# Designing a minibinder for a Comamonadaceae anti-sigma factor antagonist

The target is an anti-sigma factor antagonist from Comamonadaceae.

Target sequence: MILEQLVRDDVVILKIKGRVDSTNSSEIERAALELIDAGNKRFIFDLSSMDYISSAGLRVILLTGKKLRACKGKMVLMEMREMVKDVFEMSGFLSLFAAAESLDEALKLV

Starting binder: EEAEEEEEEYLRIVRDAMRYLKRRYPRILRRLQREFLEAEDEEEMEEVLEKFGRRYPEYGDKLRIFADFLIRLHGEVDEAEEEERRRRRRRRRQ

Co-folded model of the target and the binder:
């Protein structure tokens, strides 16, 4: 229940809920990598229901973003709460990936 | 569990260091993050750390805490990428 996915046309929307840590981050990694292997190149991470992300979770999302950049895809982080946004800001990777405050905005950026 | 509590506390310490640098020295913070993103390997990342430590010694503790986090994080992402490449090669060779 931590992860919900929706694929619409050529956009993947991954909604991640609650707390992400080393006990559950592999589920997110597997889902994202399988979708990339299937040819999807436009990803939105809906983080509106995420309360906390550990380094393990951050690594999974950053790995996904790096793989998408390597194949000229796009990744957008959507509706981050303040604590989660700070963790992504710490990574330095926000300069590489777009952030959005709504689904409508994310769809324009992906 | 105890390991997850330690990780959460560690991230709070890193976040506090980042917020301090962002509040007091936002241009230094942005330069540090940019230079870590441009580094191609761990050796270049260590060179960035040494450069910033020499240039900004008065920020030493906060700068070191934040830079150590960046080095750890980027190294772990690189390891994950390399492990994935090895797994793909094994699948093709079977």
């Amino acid at each position: 229940m931590i992860l919900e996915q929706l694929v619409r046309d050529d956009v993947v929307i991954l909604k991640i809920k609650g707390r992400v840590d080393s006990t559950n981050s592999s589920e997110i990694e597997r889902a994202a990598l399988e979708l990339i292997d299937a040819g999807n190149k436009r990803f939105i991470f809906d983080l509106s229901s995420m309360d906390y992300i550990s380094s393990a979770g951050l690594r999974v999302i950053l790995l996904t973003g790096k793989k998408l950049r390597a194949c000229k895809g796009k990744m957008v982080l959507m509706e981050m709460r303040e604590m989660v946004k700070d963790v992504f800001e710490m990574s330095g990777f926000l300069s590489l990936f777009a952030a959005a405050e709504s689904l409508d905005e994310a769809l324009k950026l992906v | 569990e105890e390991a997850e509590e330690e990780e959460e506390e560690y991230l709070r310490i890193v976040r506090d260091a980042m917020r301090y640098l962002k509040r007091r020295y936002p241009r230094i913070l942005r330069r540090l993050q940019r230079e870590f993103l441009e580094a191609e390997d761990e050796e270049e990342m260590e060179e960035v750390l040494e450069k910033f430590g020499r240039r900004y010694p008065e920020y030493g503790d906060k700068l070191r805490i934040f830079a150590d986090f960046l080095i750890r994080l980027h190294g772990e992402v690189d390891e994950a990428e390399e492990e994935e490449r090895r797994r793909r090669r094994r699948r093709r060779r079977q």

All structures and binding outcomes here are predictions from modeled interfaces, not measurements.

## The Met90 patch and the binder's tail

Q: What does F66L do, given that binder Phe66 rests against target Met90?

A: It is expected to enhance affinity, and this variant becomes the parent for further substitutions. Leu66 only grazes Met90, so added contact cannot explain the gain. The smaller side chain may let neighboring residues settle better.

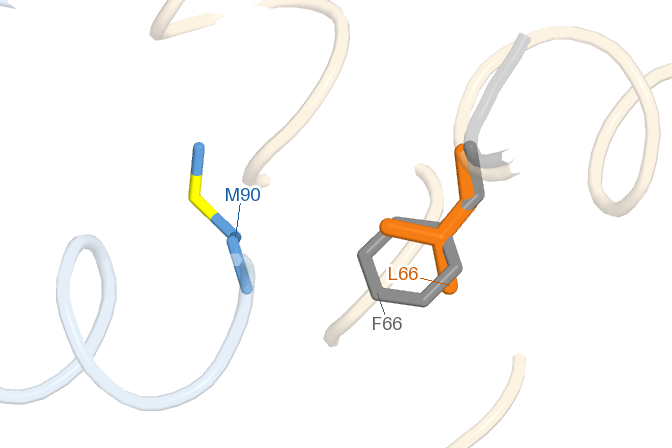
F66L beside target Met90, with the old side chain in gray, the new one in orange and target residues in blue. Each close-up shows one of several predicted models, with close polar atoms joined by dashes; the text follows the consensus of the predictions, so the two can differ.

Q: Binder Gln94, the terminal residue, makes no lasting contact with the target. What happens with Q94R?

A: Predicted binding is unchanged, and the parent stays. Arg94 finds no regular partner either, so its charge probably lies too far away to matter.

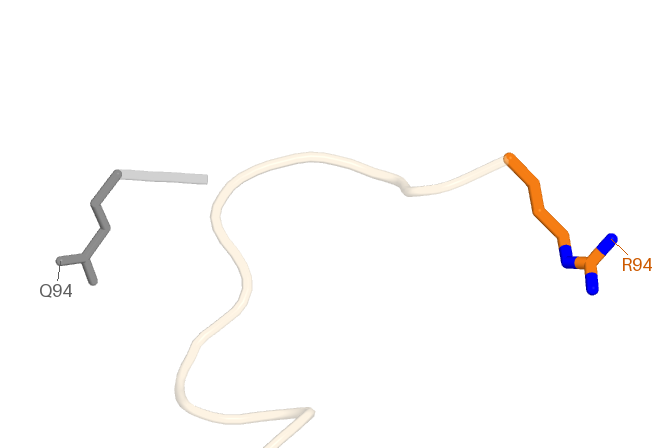
Q94R, with the old binder overlaid on the new pose and no target residue near enough to draw.

Q: Binder Met18 lies against target Asp86, Glu89 and Met90, and binder Leu37 against target Gly92, Phe93 and Leu96. How does M18F+L37M fare?

A: Predicted affinity is higher, and both substitutions join F66L in the parent. Phe18 keeps the same partners, while Met37 retains Gly92 and Phe93. Binder Leu73 also picks up Phe93. A rigid phenyl ring may cover Met90 better, but neither substitution can be credited separately.

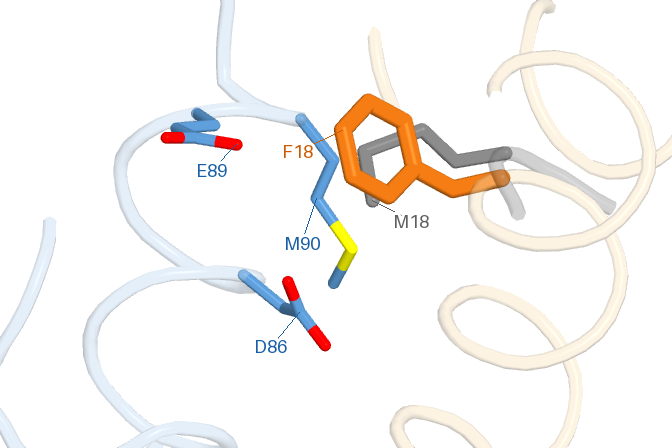
M18F with target Asp86, Glu89 and Met90.

## The Phe93 side and the first helix

Q: Binder His74 touches target Phe93. What follows from H74Y?

A: The substitution is predicted to weaken binding and is not kept. Tyr74 reaches target Leu62 and Leu96 and hydrogen-bonds to the Ser91 backbone, but leaves Phe93. Binder Arg15 also loses its salt bridge to target Asp86. The larger ring may shift the binder, costing more than its new contacts supply.

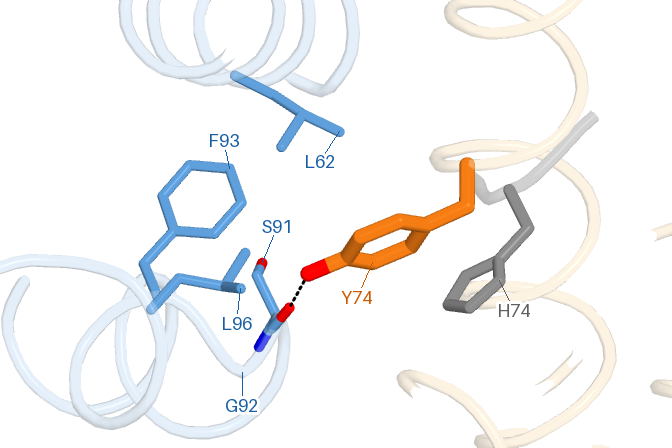
H74Y among target Leu62, Ser91, Gly92, Phe93 and Leu96.

Q: What about L11M+F18W, where binder Leu11 meets target Tyr52 and Ser54, and binder Phe18 meets target Asp86, Glu89 and Met90?

A: Predicted affinity is much lower, so the parent stands. Met11 trades Tyr52 for Ser55, Trp18 loses Asp86, and binder Arg19 loses its salt bridge to target Glu82. Together, the longer and bulkier side chains may unseat the first helix.

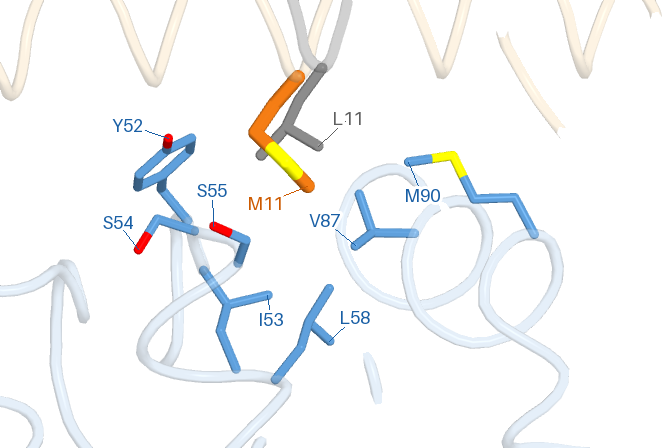
L11M near target Tyr52, Ser54 and Ser55.

Q: F18W+H74Y replaces binder Phe18, beside target Asp86, Glu89 and Met90, and binder His74, beside target Phe93. What is the result?

A: Predicted binding is reduced, and the parent remains. Trp18 keeps all of phenylalanine's partners, Tyr74 again leaves Phe93, and binder Arg19 again loses target Glu82. H74Y alone is already unfavorable, so tryptophan's share is unclear.

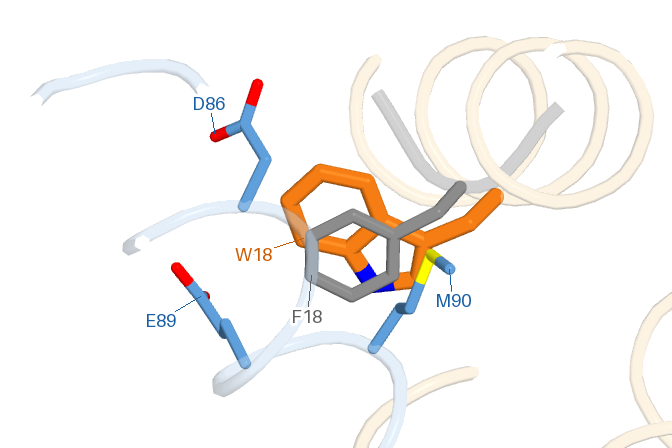
F18W against target Asp86, Glu89 and Met90.

Q: Binder Leu73 nestles among target Leu58, Leu62, Ser91 and Phe93. What does L73V do?

A: It is expected to reduce affinity, so leucine stays. Val73 holds only Leu58 and Phe93. Being shorter, it probably underfills this largely hydrophobic hollow, and its β-branched shape is also less suited to a helix.

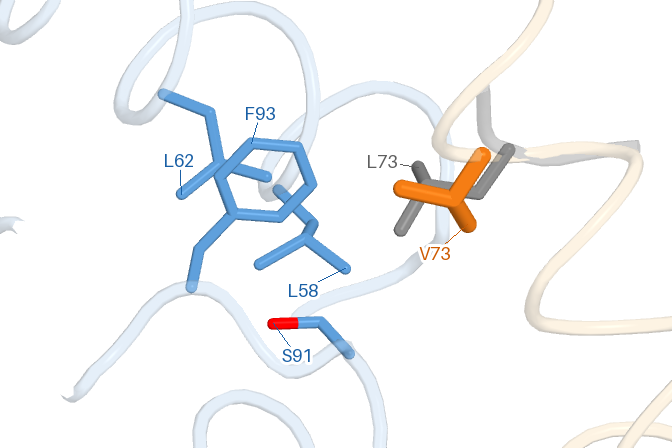
L73V with target Leu58, Leu62, Ser91 and Phe93.

## The Asp37 edge and the Ser55 region

Q: Binder Arg88 forms a salt bridge with target Asp37 but sits near the like-charged target Lys67. How does R88K compare?

A: Predicted affinity is about the same, and the substitution is not adopted. Lys88 has no persistent target contact. Losing an attraction and a repulsion together may even out, or this peripheral bridge may simply contribute little.

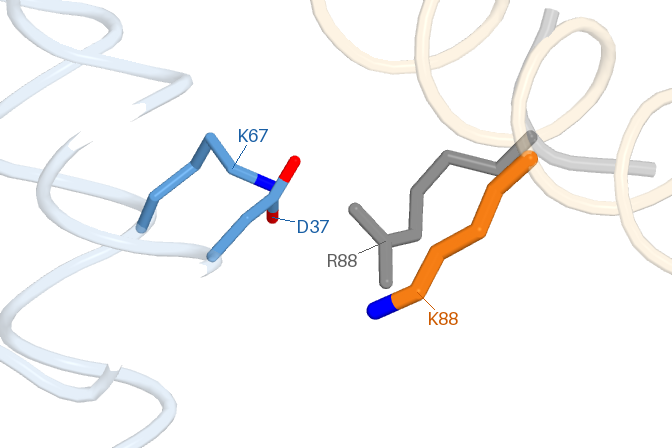
R88K near target Asp37 and Lys67.

Q: What does L11M do alone, replacing the binder leucine that touches target Tyr52 and Ser54?

A: It leaves predicted binding unchanged, and the parent keeps leucine. Met11 gives up Tyr52, retains Ser54 and adds target Ser55 and Val87, plausibly an even exchange. The large drop with L11M+F18W therefore seems to involve tryptophan or the pairing.

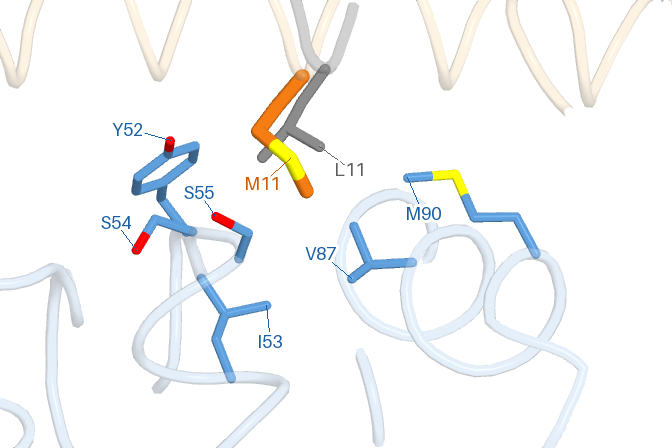
L11M with target Tyr52, Ser54, Ser55 and Val87.

Q: Binder Glu7 hydrogen-bonds to the side chain and backbone of target Ser55, while binder Leu73 contacts target Leu58, Leu62, Ser91 and Phe93. What comes of E7V+L73V?

A: The pair is predicted to weaken binding severely and is set aside. The complex cannot be modeled reliably, so there are no contacts to interpret. Valine's side chain cannot hydrogen-bond, and losing the Ser55 anchor probably compounds the cost of L73V.

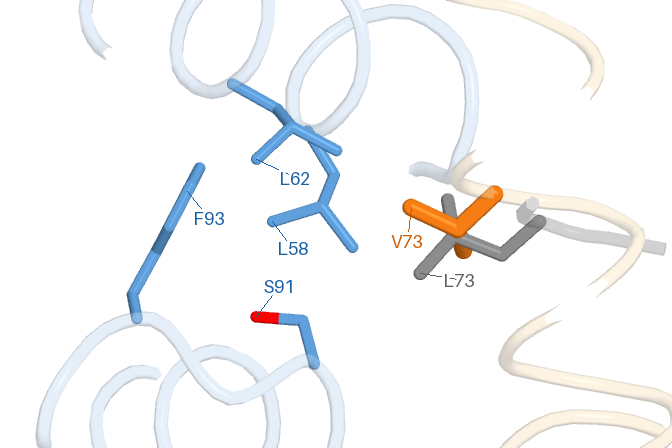
L73V and target Leu58, Leu62, Ser91 and Phe93.

## Asp86 and the neighboring hydrophobic surface

Q: Binder Arg15 touches target Met83 and forms a salt bridge with Asp86, while binder Phe18 covers target Asp86, Glu89 and Met90. How does R15Y+F18W do?

A: Predicted affinity is lower, so neither is kept. Tyr15 hydrogen-bonds to Asp86 and adds Met90, and Trp18 keeps the same partners. However, Arg15's salt bridge is gone, as are those from binder Arg19 to target Glu82 and Asp86. This acidic patch likely prefers positive charge to extra aromatic bulk.

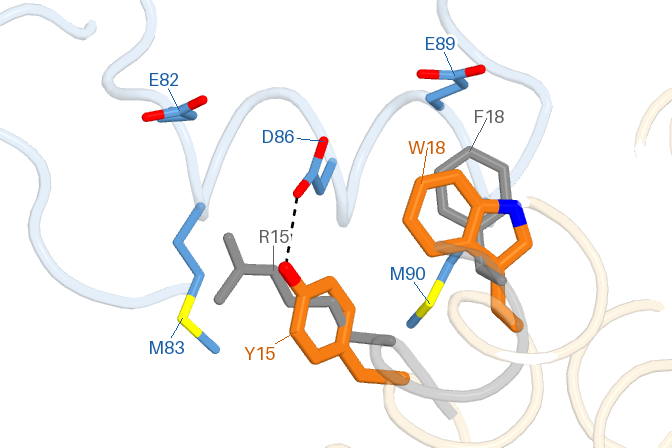
R15Y+F18W facing target Glu82, Met83, Asp86, Glu89 and Met90.

Q: Binder Phe69 leans on target Met90, and binder Leu73 on target Leu58, Leu62, Ser91 and Phe93. What is the effect of F69M+L73V?

A: Predicted binding is greatly reduced, and the parent stands. Met69 touches Met90 and Ser91, but Val73 reaches only Ser55 and Leu58, and binder Met37 loses target Gly92 and Phe93. Shrinking two neighboring side chains may leave the hydrophobic center poorly supported.

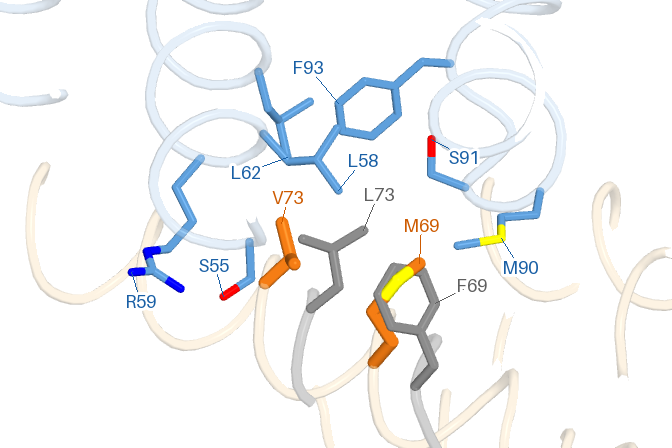
F69M+L73V with target Ser55, Leu58, Leu62, Met90, Ser91 and Phe93.

Q: R15Y+D16V alters binder Arg15, the partner of target Met83 and Asp86, and binder Asp16, which has no regular target contact. What happens?

A: The variant is expected to reduce affinity and is not carried forward. Val16 also stays clear of the target, while Tyr15 keeps Met83 and replaces the Asp86 salt bridge with a hydrogen bond. Lost charge pairing is a likely cause, though valine could also strain the helix.

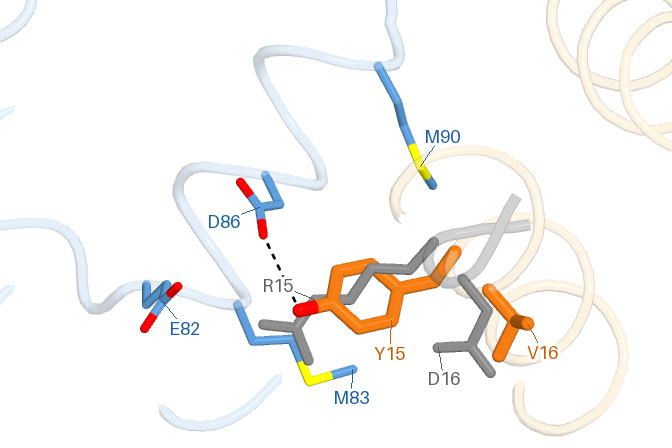
R15Y+D16V near target Glu82, Met83, Asp86 and Met90.

Q: And R15Y+H74Y, with binder Arg15 initially on target Met83 and Asp86, and binder His74 on target Phe93?

A: Predicted binding is reduced, leaving the parent in place. Tyr15 contacts Asp86 and Met90, while Tyr74 again swaps Phe93 for Leu62, Leu96 and the Ser91 backbone. Binder Arg19 loses its bridges to target Glu82 and Asp86. That may contribute, but H74Y alone could account for the decline.

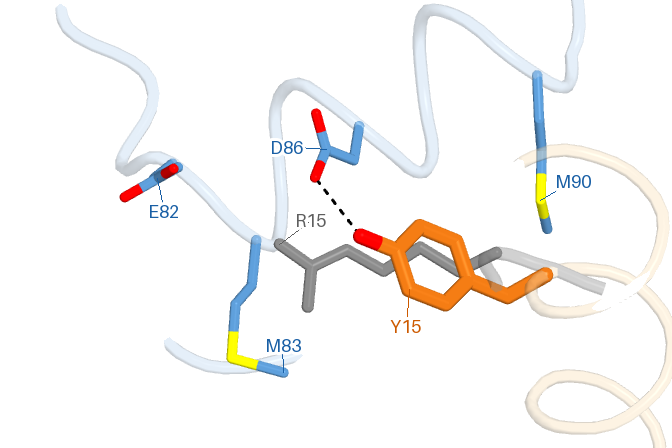
R15Y with target Glu82, Met83, Asp86 and Met90.

## Tyr52 and the adjoining helix

Q: How does L11M+L73V fare, given that binder Leu11 contacts target Tyr52 and Ser54, and binder Leu73 contacts target Leu58, Leu62, Ser91 and Phe93?

A: Predicted affinity is lower, and both leucines stay. Met11 keeps both partners and adds Ser55. Val73 gains Ser55 too, but loses Leu62 and Ser91. The single substitutions point to L73V as the likely cause.

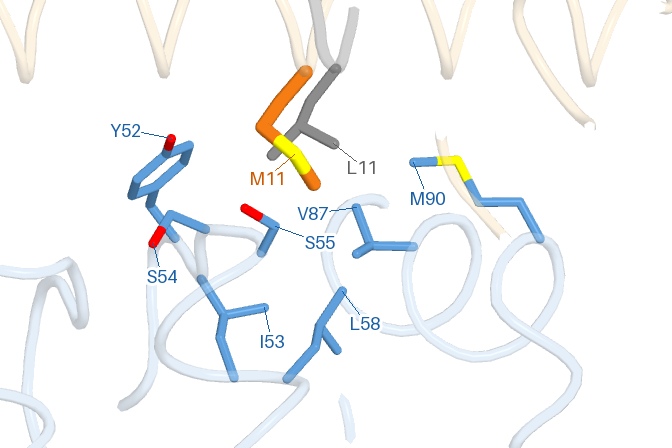
L11M beside target Tyr52, Ser54 and Ser55.

Q: Binder Glu8 touches target Tyr52 and forms a salt bridge with target Arg19, while binder Glu76 lies against target Arg59. What does E8I+E76Q do?

A: It is predicted to weaken binding sharply and is not retained. Ile8 keeps Tyr52 but loses the bridge, and Gln76 hydrogen-bonds to Arg59. Binder Arg15 also loses target Met83 and its Asp86 bridge. Removing two negative charges beside target arginines probably hurts, though their shares cannot be separated.

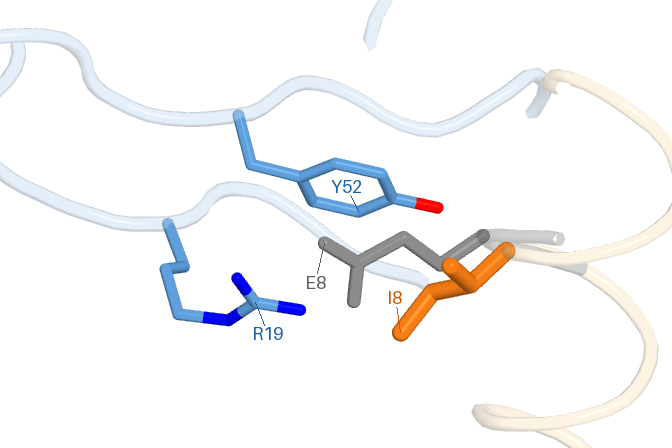
E8I with target Arg19 and Tyr52.

## The whole interface

The best design is F66L+M18F+L37M, with a confidently modeled interface and a predicted affinity far higher than the starting binder's.

Final binder: EEAEEEEEEYLRIVRDAFRYLKRRYPRILRRLQREFMEAEDEEEMEEVLEKFGRRYPEYGDKLRILADFLIRLHGEVDEAEEEERRRRRRRRRQ

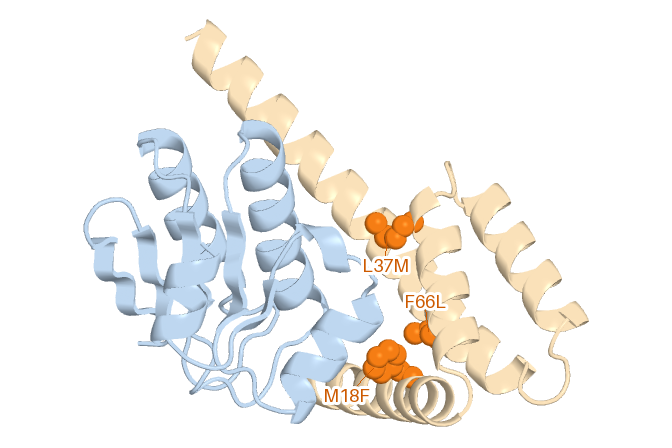
The final complex, with the target in pale blue, the binder in pale orange and the side chains that differ from the start as orange spheres.

The predictions favor a well-fitted hydrophobic center. Binder Val14, Phe18 and Phe69 cover target Met90, binder Met37 and His74 meet target Phe93, and binder Leu73 fills the hollow by target Leu58 and Leu62. At binder position 66, leucine is preferred to phenylalanine.

Around that center, they favor complementary polar groups: binder Arg15 and Arg19 at target Asp86 and Glu82, binder Glu7 at target Ser55, and binder Glu8 and Glu76 near target Arg19 and Arg59. The evidence for these comes from combined substitutions. Binder positions 11, 88 and 94 each tolerate the one replacement tried.

The predictions argue against valine at binder position 73, tyrosine at 74, and neutralizing both glutamates at 8 and 76. Every variant with Trp18 or Tyr15 also has lower predicted affinity, although neither is tested alone.